Nanobody mutations against a Flavobacteriaceae thioredoxin

Target, thioredoxin from Flavobacteriaceae: MSFKTIKLSEEQNKYFQDINVKQTWLVITEPWCGDAAQSLPFFNKLASSSENIELKIVLRDENPELMDSFLTYGSRSIPKLIILDKYLEVVNHWGPRSKAATKVVDDYVQKHDKIDEQLKTDLQLWYNKNKGEAIIVEMQDLVLCEKNSEFI

Starting nanobody, numbered sequentially along the chain: QVQLVESGGGLVQAGGSLRLSCAASGFTSIHKLMYWYRQAPGKEREWVAAIFSGVDLERYADSVKGRFTISRDNAKNTVYLQMNSLKPEDTAVYYCNVLDLAELPENEGYWGQGTQVTVSA

Predicted complex (target, then binder):
């Protein structure tokens, strides 16, 4: 899937277009990472929808200490997206999969006690049906935005 | 234990340049958030610049953009602030602040003692 074929709904586009807080999305990944192939195009599309979001990609194997600051259950799992504010403070992070995609993997491993070609097929089918919706929803929750309620 | 020592402050005429250094010891990681702040007499401390070490990512306050450059020498565990085209408004004590990524968000980081910069008209 290329990010040329990704279409955001009008509501999704407006949500990210209206983001008015400058931020950097720092993504730790590698070209060979299959999960990154499913998520990076959506991160790029979402970031490109806003003037205030800069996407920066760095390689895991070139940045081992950075990766070690953002382990997933002790593992160097990628992709890992880190949200930095305009002062470069870390305010949120995401990865390596949405909660829904993680559940697909966890349920399979619990039942079959292995990671194999059938899991890769099942996960690919799940990504194809989901069309990035789980990723987009989670990023809507994590992206820095000005608080919208009355704070008076 | 972690220590930060700023140096390079001094008296300079408007239009001049200074380079501040912040030498860090007790850190073993190159992936740190590093900041310069400044505080003029009677004013609140203000952020000046930030660098995300190891990934070539820098940010500046609008008041110093184009005149100041933050950089890092990873081998020396030192952060620099190159200050050009200095103005009397840049007069302040300059502080280095370093955060360890592994300790976020519970960590305010480490602060140096400050170095005085005075820019005469």
């Amino acid at each position: 899937m290329s990010f040329k074929t990704i279409k955001l709904s009008e509501e999704q586009n407006k949500y990210f277009q209206d983001i008015n807080v400058k931020q950097t999305w720092l993504v730790i990944t590698e070209p060979w990472c299959g999960d990154a192939a499913q998520s990076l195009p959506f991160f790029n599309k979402l970031a490109s929808s806003s003037e205030n979001i800069e996407l920066k990609i760095v390689l895991r194997d070139e940045n081992p200490e950075l990766m070690d600051s953002f382990l997933t259950y002790g593992s160097r799992s990628i992709p890992k997206l880190i949200i930095l504010d305009k002062y470069l403070e870390v305010v949120n992070h995401w990865g390596p999969r949405s909660k829904a995609a993680t559940k697909v993997v966890d349920d399979y491993v619990q039942k079959h006690d292995k990671i194999d070609e059938q899991l890769k097929t099942d996960l690919q089918l799940w990504y194809n049906k989901n069309k990035g919706e789980a990723i987009i929803v989670e990023m809507q929750d994590l992206v820095l935005c000005e608080k919208n309620s009355e704070f008076i | 234990q972690v220590q930060l020592v700023e140096s390079g402050g001094g008296l300079v005429q408007a239009g001049g340049s200074l380079r501040l250094s912040c030498a860090a010891s007790g850190f073993t990681s190159i992936h740190k958030l590093m900041y310069w702040y400044r505080q003029a007499p009677g004013k609140e401390r203000e952020w000046v610049a930030a660098i995300f070490s190891g990934v070539d990512l820098e940010r500046y306050a609008d008041s110093v953009k184009g005149r100041f450059t933050i950089s890092r020498d990873n081998a020396k565990n030192t952060v620099y602030l190159q200050m050009n085209s200095l103005k009397p408004e840049d007069t302040a004590v300059y502080y280095c602040n370093v955060l360890d990524l592994a300790e976020l968000p519970e960590n305010e980081g480490y602060w140096g003692q400050g170095t005085q910069v005075t820019v005469s008209a």

All structures and binding changes here are computational predictions, not experimental observations.

1. Problem: What does Leu104Gln in the binder's CDR3 do? Solution: Predicted binding is about the same, so the starting design remains the current lead. Leucine rests against target Val90, while the polar glutamine finds no lasting partner, which suggests that this hydrophobic contact contributes little.

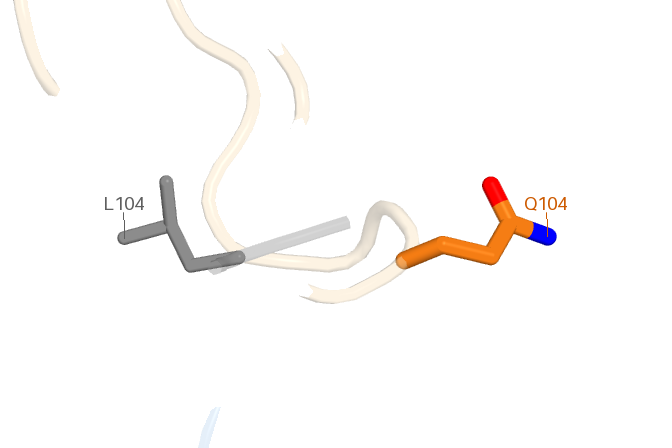
Leu104Gln, with the old binder laid onto the new pose, the old side chain gray and the new one orange; target residues, blue in other close-ups, are too distant to be drawn. Here and below, any dashes link polar atoms that lie close in one sampled model; only those that persist from model to model count as bonds in the text.

2. Problem: How does Leu101Phe, also in CDR3, fare? Solution: It leaves predicted binding essentially unchanged and is not kept. Leucine only grazes target Leu66, Ser69 and Val90, whereas the larger ring lies against target Leu66, Ser69 and Phe70. The closer contact brings no evident benefit.

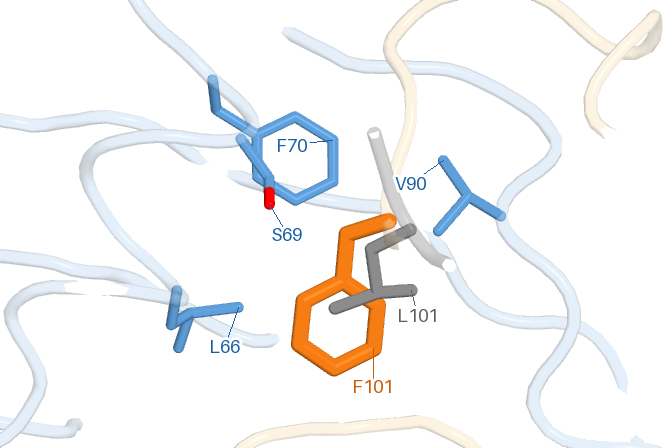
Leu101Phe with target Leu66, Ser69, Phe70 and Val90.

3. Problem: What follows from Gly54Glu in CDR2? Solution: The variant is predicted to bind more weakly and is set aside. Glycine just brushes target Asn63, and the variant cannot be placed reliably, so its contacts are unknown. The loop may need glycine's small size or backbone freedom.

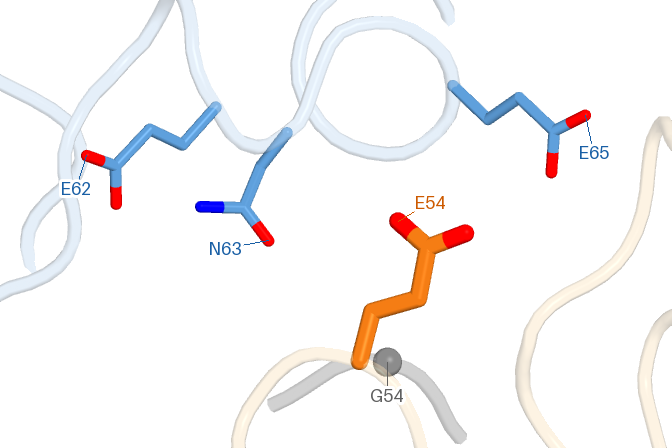
Gly54Glu with target Glu62, Asn63 and Glu65.

4. Problem: What happens with Leu104Thr in CDR3? Solution: This design is predicted to bind more weakly, and the current lead stands. Threonine's contacts cannot be read because the modelled complex is uncertain. Losing leucine's contact with target Val90 would not be explanation enough, since glutamine gives it up at no apparent cost in step 1.

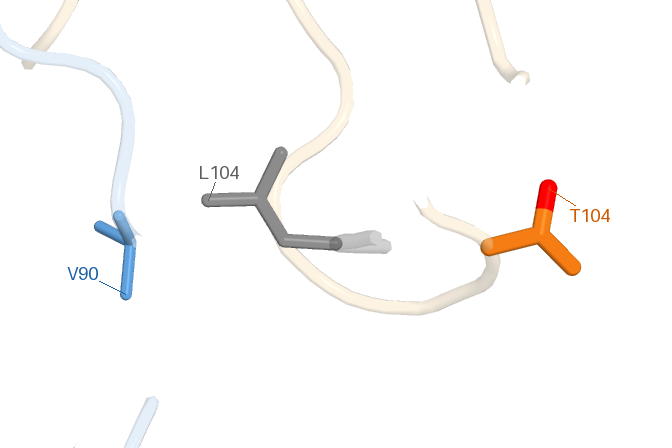
Leu104Thr, laid onto the earlier design's pose, with target Val90.

5. Problem: How does Leu57Arg + Leu101Phe, spanning CDR2 and CDR3, compare with the current lead? Solution: The double mutant is predicted to bind more weakly and is dropped. Binder Leu57 normally nestles among target Thr24, Lys56 and Leu88; neither new side chain can be located with confidence. Because Leu101Phe alone is neutral, arginine is the likelier cause, perhaps by bringing a positive charge into a packed site beside target Lys56.

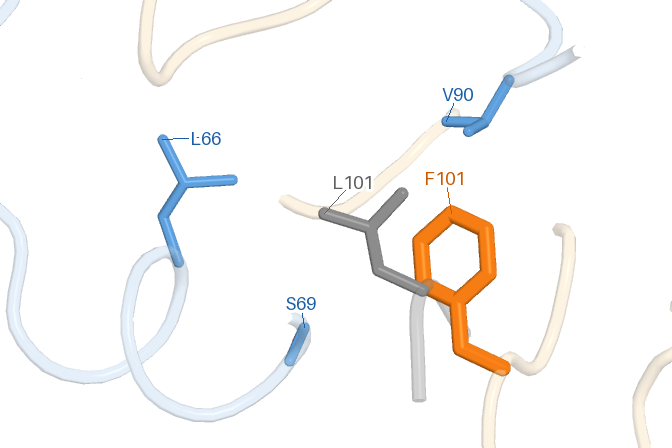
Leu101Phe, laid onto the earlier design's pose, with target Leu66, Ser69 and Val90.

6. Problem: What is the effect of Phe52Met in CDR2? Solution: The nanobody is predicted to bind more tightly, and this variant becomes the current lead. Phenylalanine contacts a hydrophobic patch made of target Leu26, Leu66 and Leu84, while methionine keeps only Leu84. The contacts alone do not explain the gain, though a flexible nonpolar chain may fit more easily than a rigid ring.

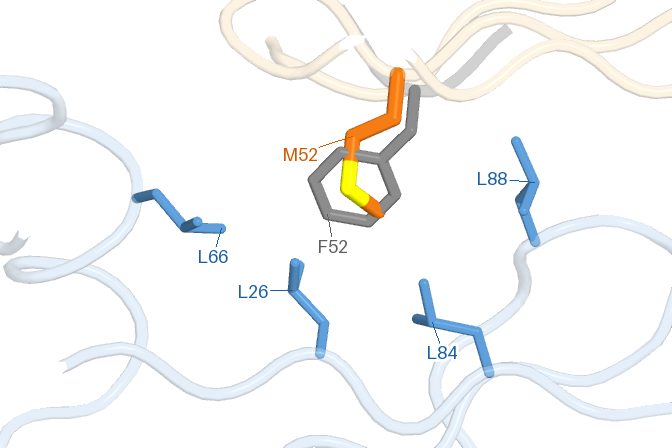
Phe52Met with target Leu26, Leu66, Leu84 and Leu88.

7. Problem: What does Ala102Pro + Leu104Ala do in CDR3? Solution: With both mutations the design is predicted to bind more tightly, so they join Met52 in the current lead. Binder Pro102 settles against target Ser69, which alanine only skimmed. Binder Leu104, by now in faint contact with target Phe70 and Val90, gives way to an alanine with no stable partner. Proline may stiffen the loop usefully, but neither mutation is tested alone, so the credit cannot be assigned.

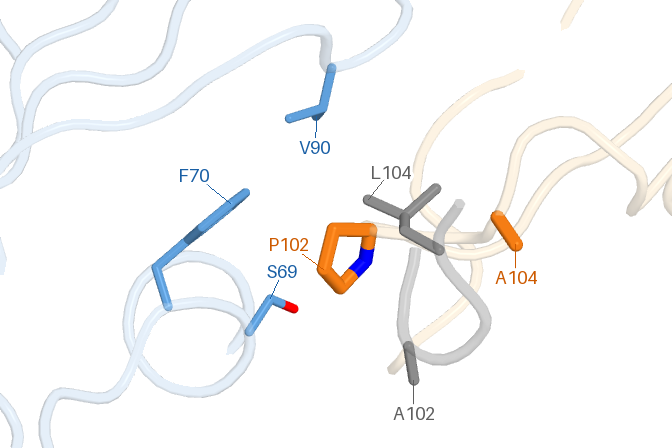
Ala102Pro + Leu104Ala, with the old binder laid onto the new pose, beside target Ser69, Phe70 and Val90.

8. Problem: How does Leu33Thr in CDR1 turn out? Solution: The variant is predicted to bind far more tightly and takes over as the current lead. Like leucine, threonine sits against target Leu88, but it also hydrogen-bonds to that residue's backbone. Nearby, binder His31 gains a hydrogen bond to target Asn63 and contacts with Glu65 and Leu66, while the backbone of binder Leu101 loses its hydrogen bond to target Ser69. The smaller, hydroxyl-bearing side chain plausibly lets CDR1 seat more closely.

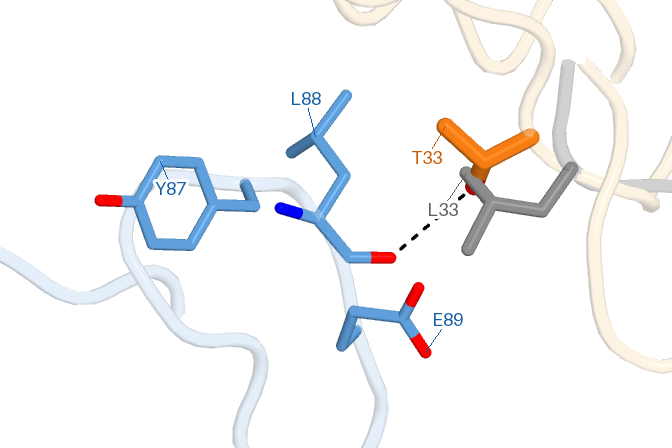
Leu33Thr with target Tyr87, Leu88 and Glu89.

9. Problem: What comes of Tyr35Leu + Leu99Gly, in CDR1 and CDR3? Solution: The design is predicted to bind more weakly, so neither mutation is kept. Binder Tyr35 lies against target Tyr87 and hydrogen-bonds to its backbone and to Glu89, whereas leucine hardly reaches either. Binder position 99 only grazes target Glu89, before and after. New contacts, from binder Pro102 to target Phe70 and Val90 and from binder Glu103 to target Ser69, do not compensate. Losing tyrosine's ring and hydroxyl is a plausible cause, although this step does not isolate it.

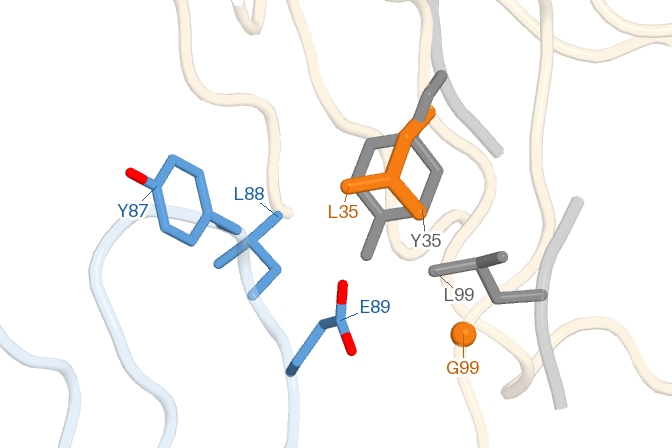
Tyr35Leu + Leu99Gly with target Tyr87, Leu88 and Glu89.

10. Problem: What does Val55Gly in CDR2 change? Solution: This mutant is predicted to bind far more weakly and is discarded. Valine presses against target Leu26 and Val58, and its backbone hydrogen-bonds to target Lys56, all on strands. The variant yields no trustworthy arrangement, but glycine presumably removes the nonpolar packing and may loosen the backbone that makes the bond.

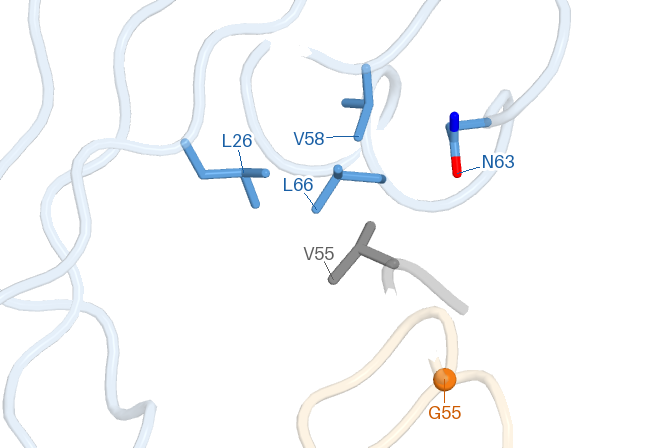
Val55Gly, laid onto the earlier design's pose, with target Leu26, Val58, Asn63 and Leu66.

11. Problem: How does Gly54Arg + Leu101Phe, in CDR2 and CDR3, perform? Solution: It is predicted to bind more weakly than the current lead, which stays. Where glycine lightly touched target Asn63, arginine hydrogen-bonds to the backbone of target Glu62. However, binder His31 loses its bond to target Asn63 and its contact with Leu66, and binder Thr33 loses its bond to the target Leu88 backbone. Neither leucine nor phenylalanine at binder position 101 holds a lasting contact.

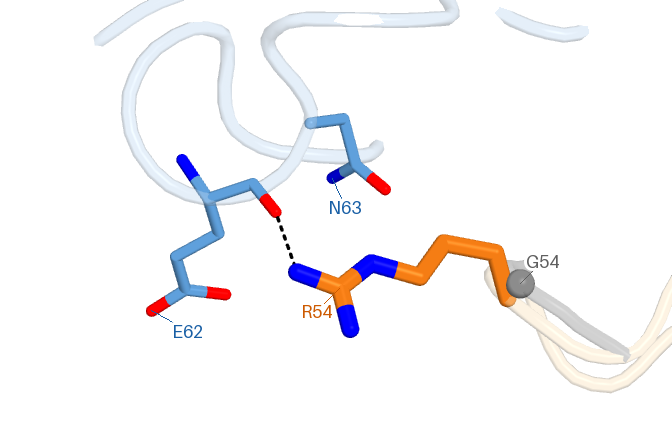
Gly54Arg, from the double mutant, with target Glu62 and Asn63.

12. Problem: What does Gly54Arg do alone? Solution: The single mutant is also predicted to bind more weakly and is not adopted. It gains the same bond to target Glu62 and loses the same CDR1 contacts, so arginine is enough to account for step 11. Since glutamate does poorly too, the difficulty probably lies in bulk or backbone shape more than in the sign of the charge.

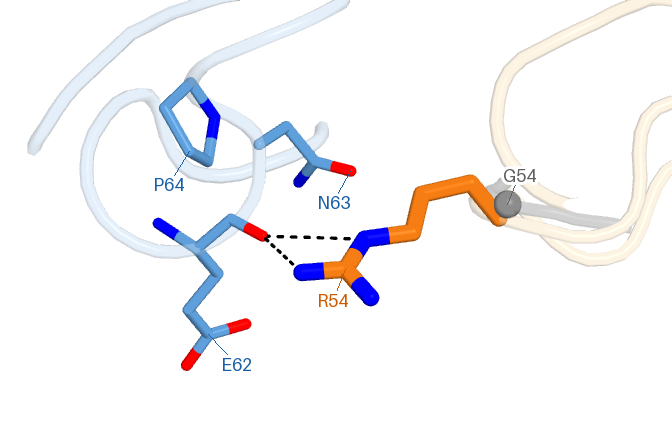
Gly54Arg with target Glu62, Asn63 and Pro64.

13. Problem: What results from His31Ser in CDR1? Solution: With serine the nanobody is predicted to bind more weakly, so histidine stays. Histidine hydrogen-bonds to target Asn63 and fits against Asn63, Glu65 and Leu66, whereas serine makes no persistent contact and seems too short to reach. Binder Thr33 also stops packing against target Leu88, although binder Met52 picks up target Leu26.

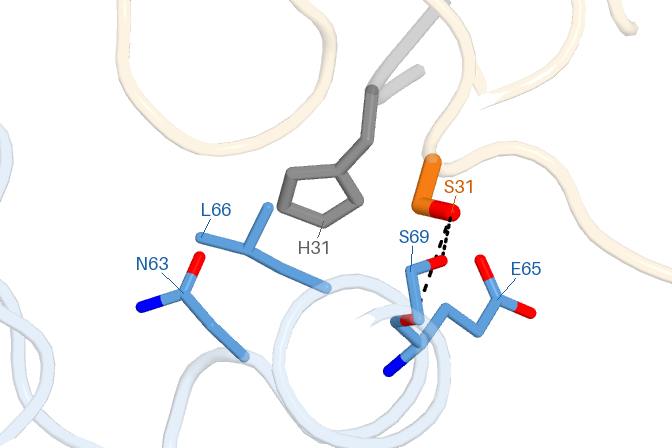
His31Ser with target Asn63, Glu65, Leu66 and Ser69.

14. Problem: How does the design respond to Thr33Lys in CDR1? Solution: It is predicted to bind far more weakly, and threonine is retained. Lysine forms a salt bridge with target Glu89 but gives up both the packing and the backbone hydrogen bond at target Leu88. Binder His31 also loses its bond to target Asn63. A charge pair on a long, flexible chain apparently cannot replace threonine's close fit.

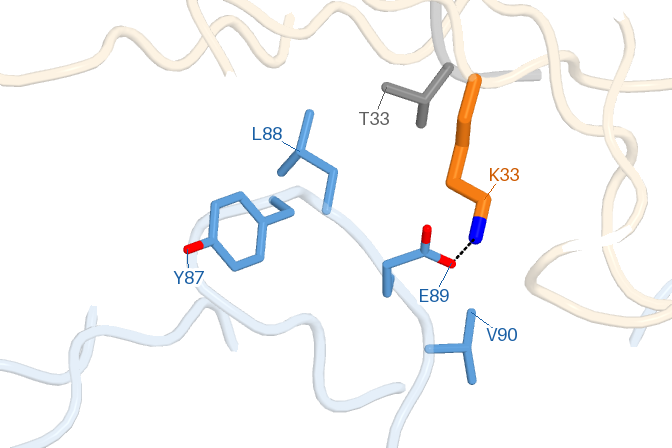
Thr33Lys with target Tyr87, Leu88, Glu89 and Val90.

15. Problem: What is the effect of Gly54Arg + Leu99Arg, in CDR2 and CDR3? Solution: This variant is predicted to bind more weakly, leaving the current lead in place. Binder Arg99 turns leucine's glancing contact with target Glu89 into a salt bridge, and binder Arg54 again bonds to the target Glu62 backbone. The CDR1 losses of step 12 recur, suggesting that the salt bridge does not make up for replacing glycine.

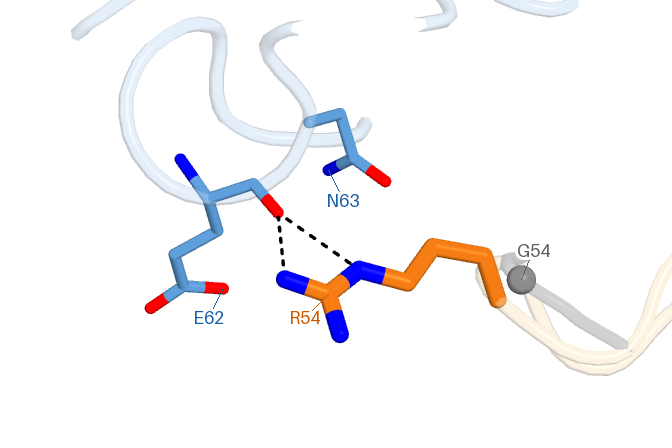
Gly54Arg, from the pairing with Leu99Arg, beside target Glu62 and Asn63.

The best design overall carries Leu33Thr + Phe52Met + Ala102Pro + Leu104Ala. It is predicted to bind far more tightly than the starting nanobody, with moderate confidence in the modelled interface.

Final nanobody: QVQLVESGGGLVQAGGSLRLSCAASGFTSIHKTMYWYRQAPGKEREWVAAIMSGVDLERYADSVKGRFTISRDNAKNTVYLQMNSLKPEDTAVYYCNVLDLPEAPENEGYWGQGTQVTVSA

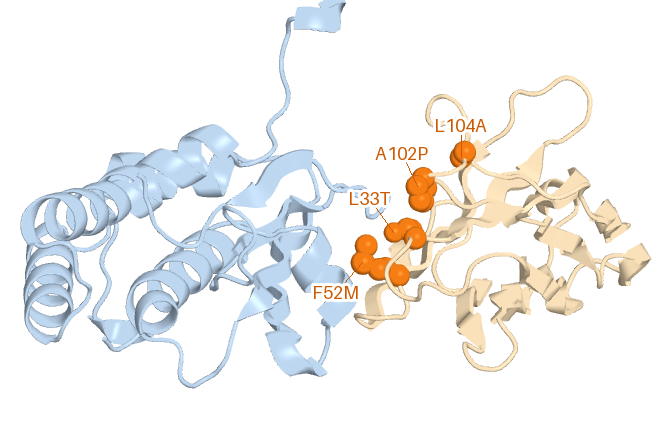
The whole final complex, with the target pale blue, the binder pale orange and the side chains that differ from the start as orange spheres.

The predictions favor a binder that grips the target loop from Tyr87 to Glu89. A small hydroxyl-bearing residue at binder position 33 bonds to the target Leu88 backbone, while binder Ala50, Leu57 and Arg59 pack around that leucine. The binder's aromatic Tyr35 and Trp47 meet target Tyr87, with Tyr35 adding hydrogen bonds. Beside this loop, binder His31 supplies a polar ring that reaches target Asn63, Glu65 and Leu66, and binder Ser29 bonds to target Glu65.

On the target's strands, the predictions favor nonpolar side chains: binder Met52 against target Leu84, and binder Val55 against target Leu26 and Val58. Binder Arg59 adds a hydrogen bond to target Thr24 and a salt bridge with Glu54. In CDR3, Pro102 and Ala104 are favored as a pair.

The changes to avoid in the binder, by these predictions, are large charged residues at position 54, lysine at 33, glycine at 55, serine at 31, threonine at 104, and probably arginine at 57 and leucine at 35. A new salt bridge or hydrogen bond does not appear to pay when it costs the contacts of binder His31 and Thr33.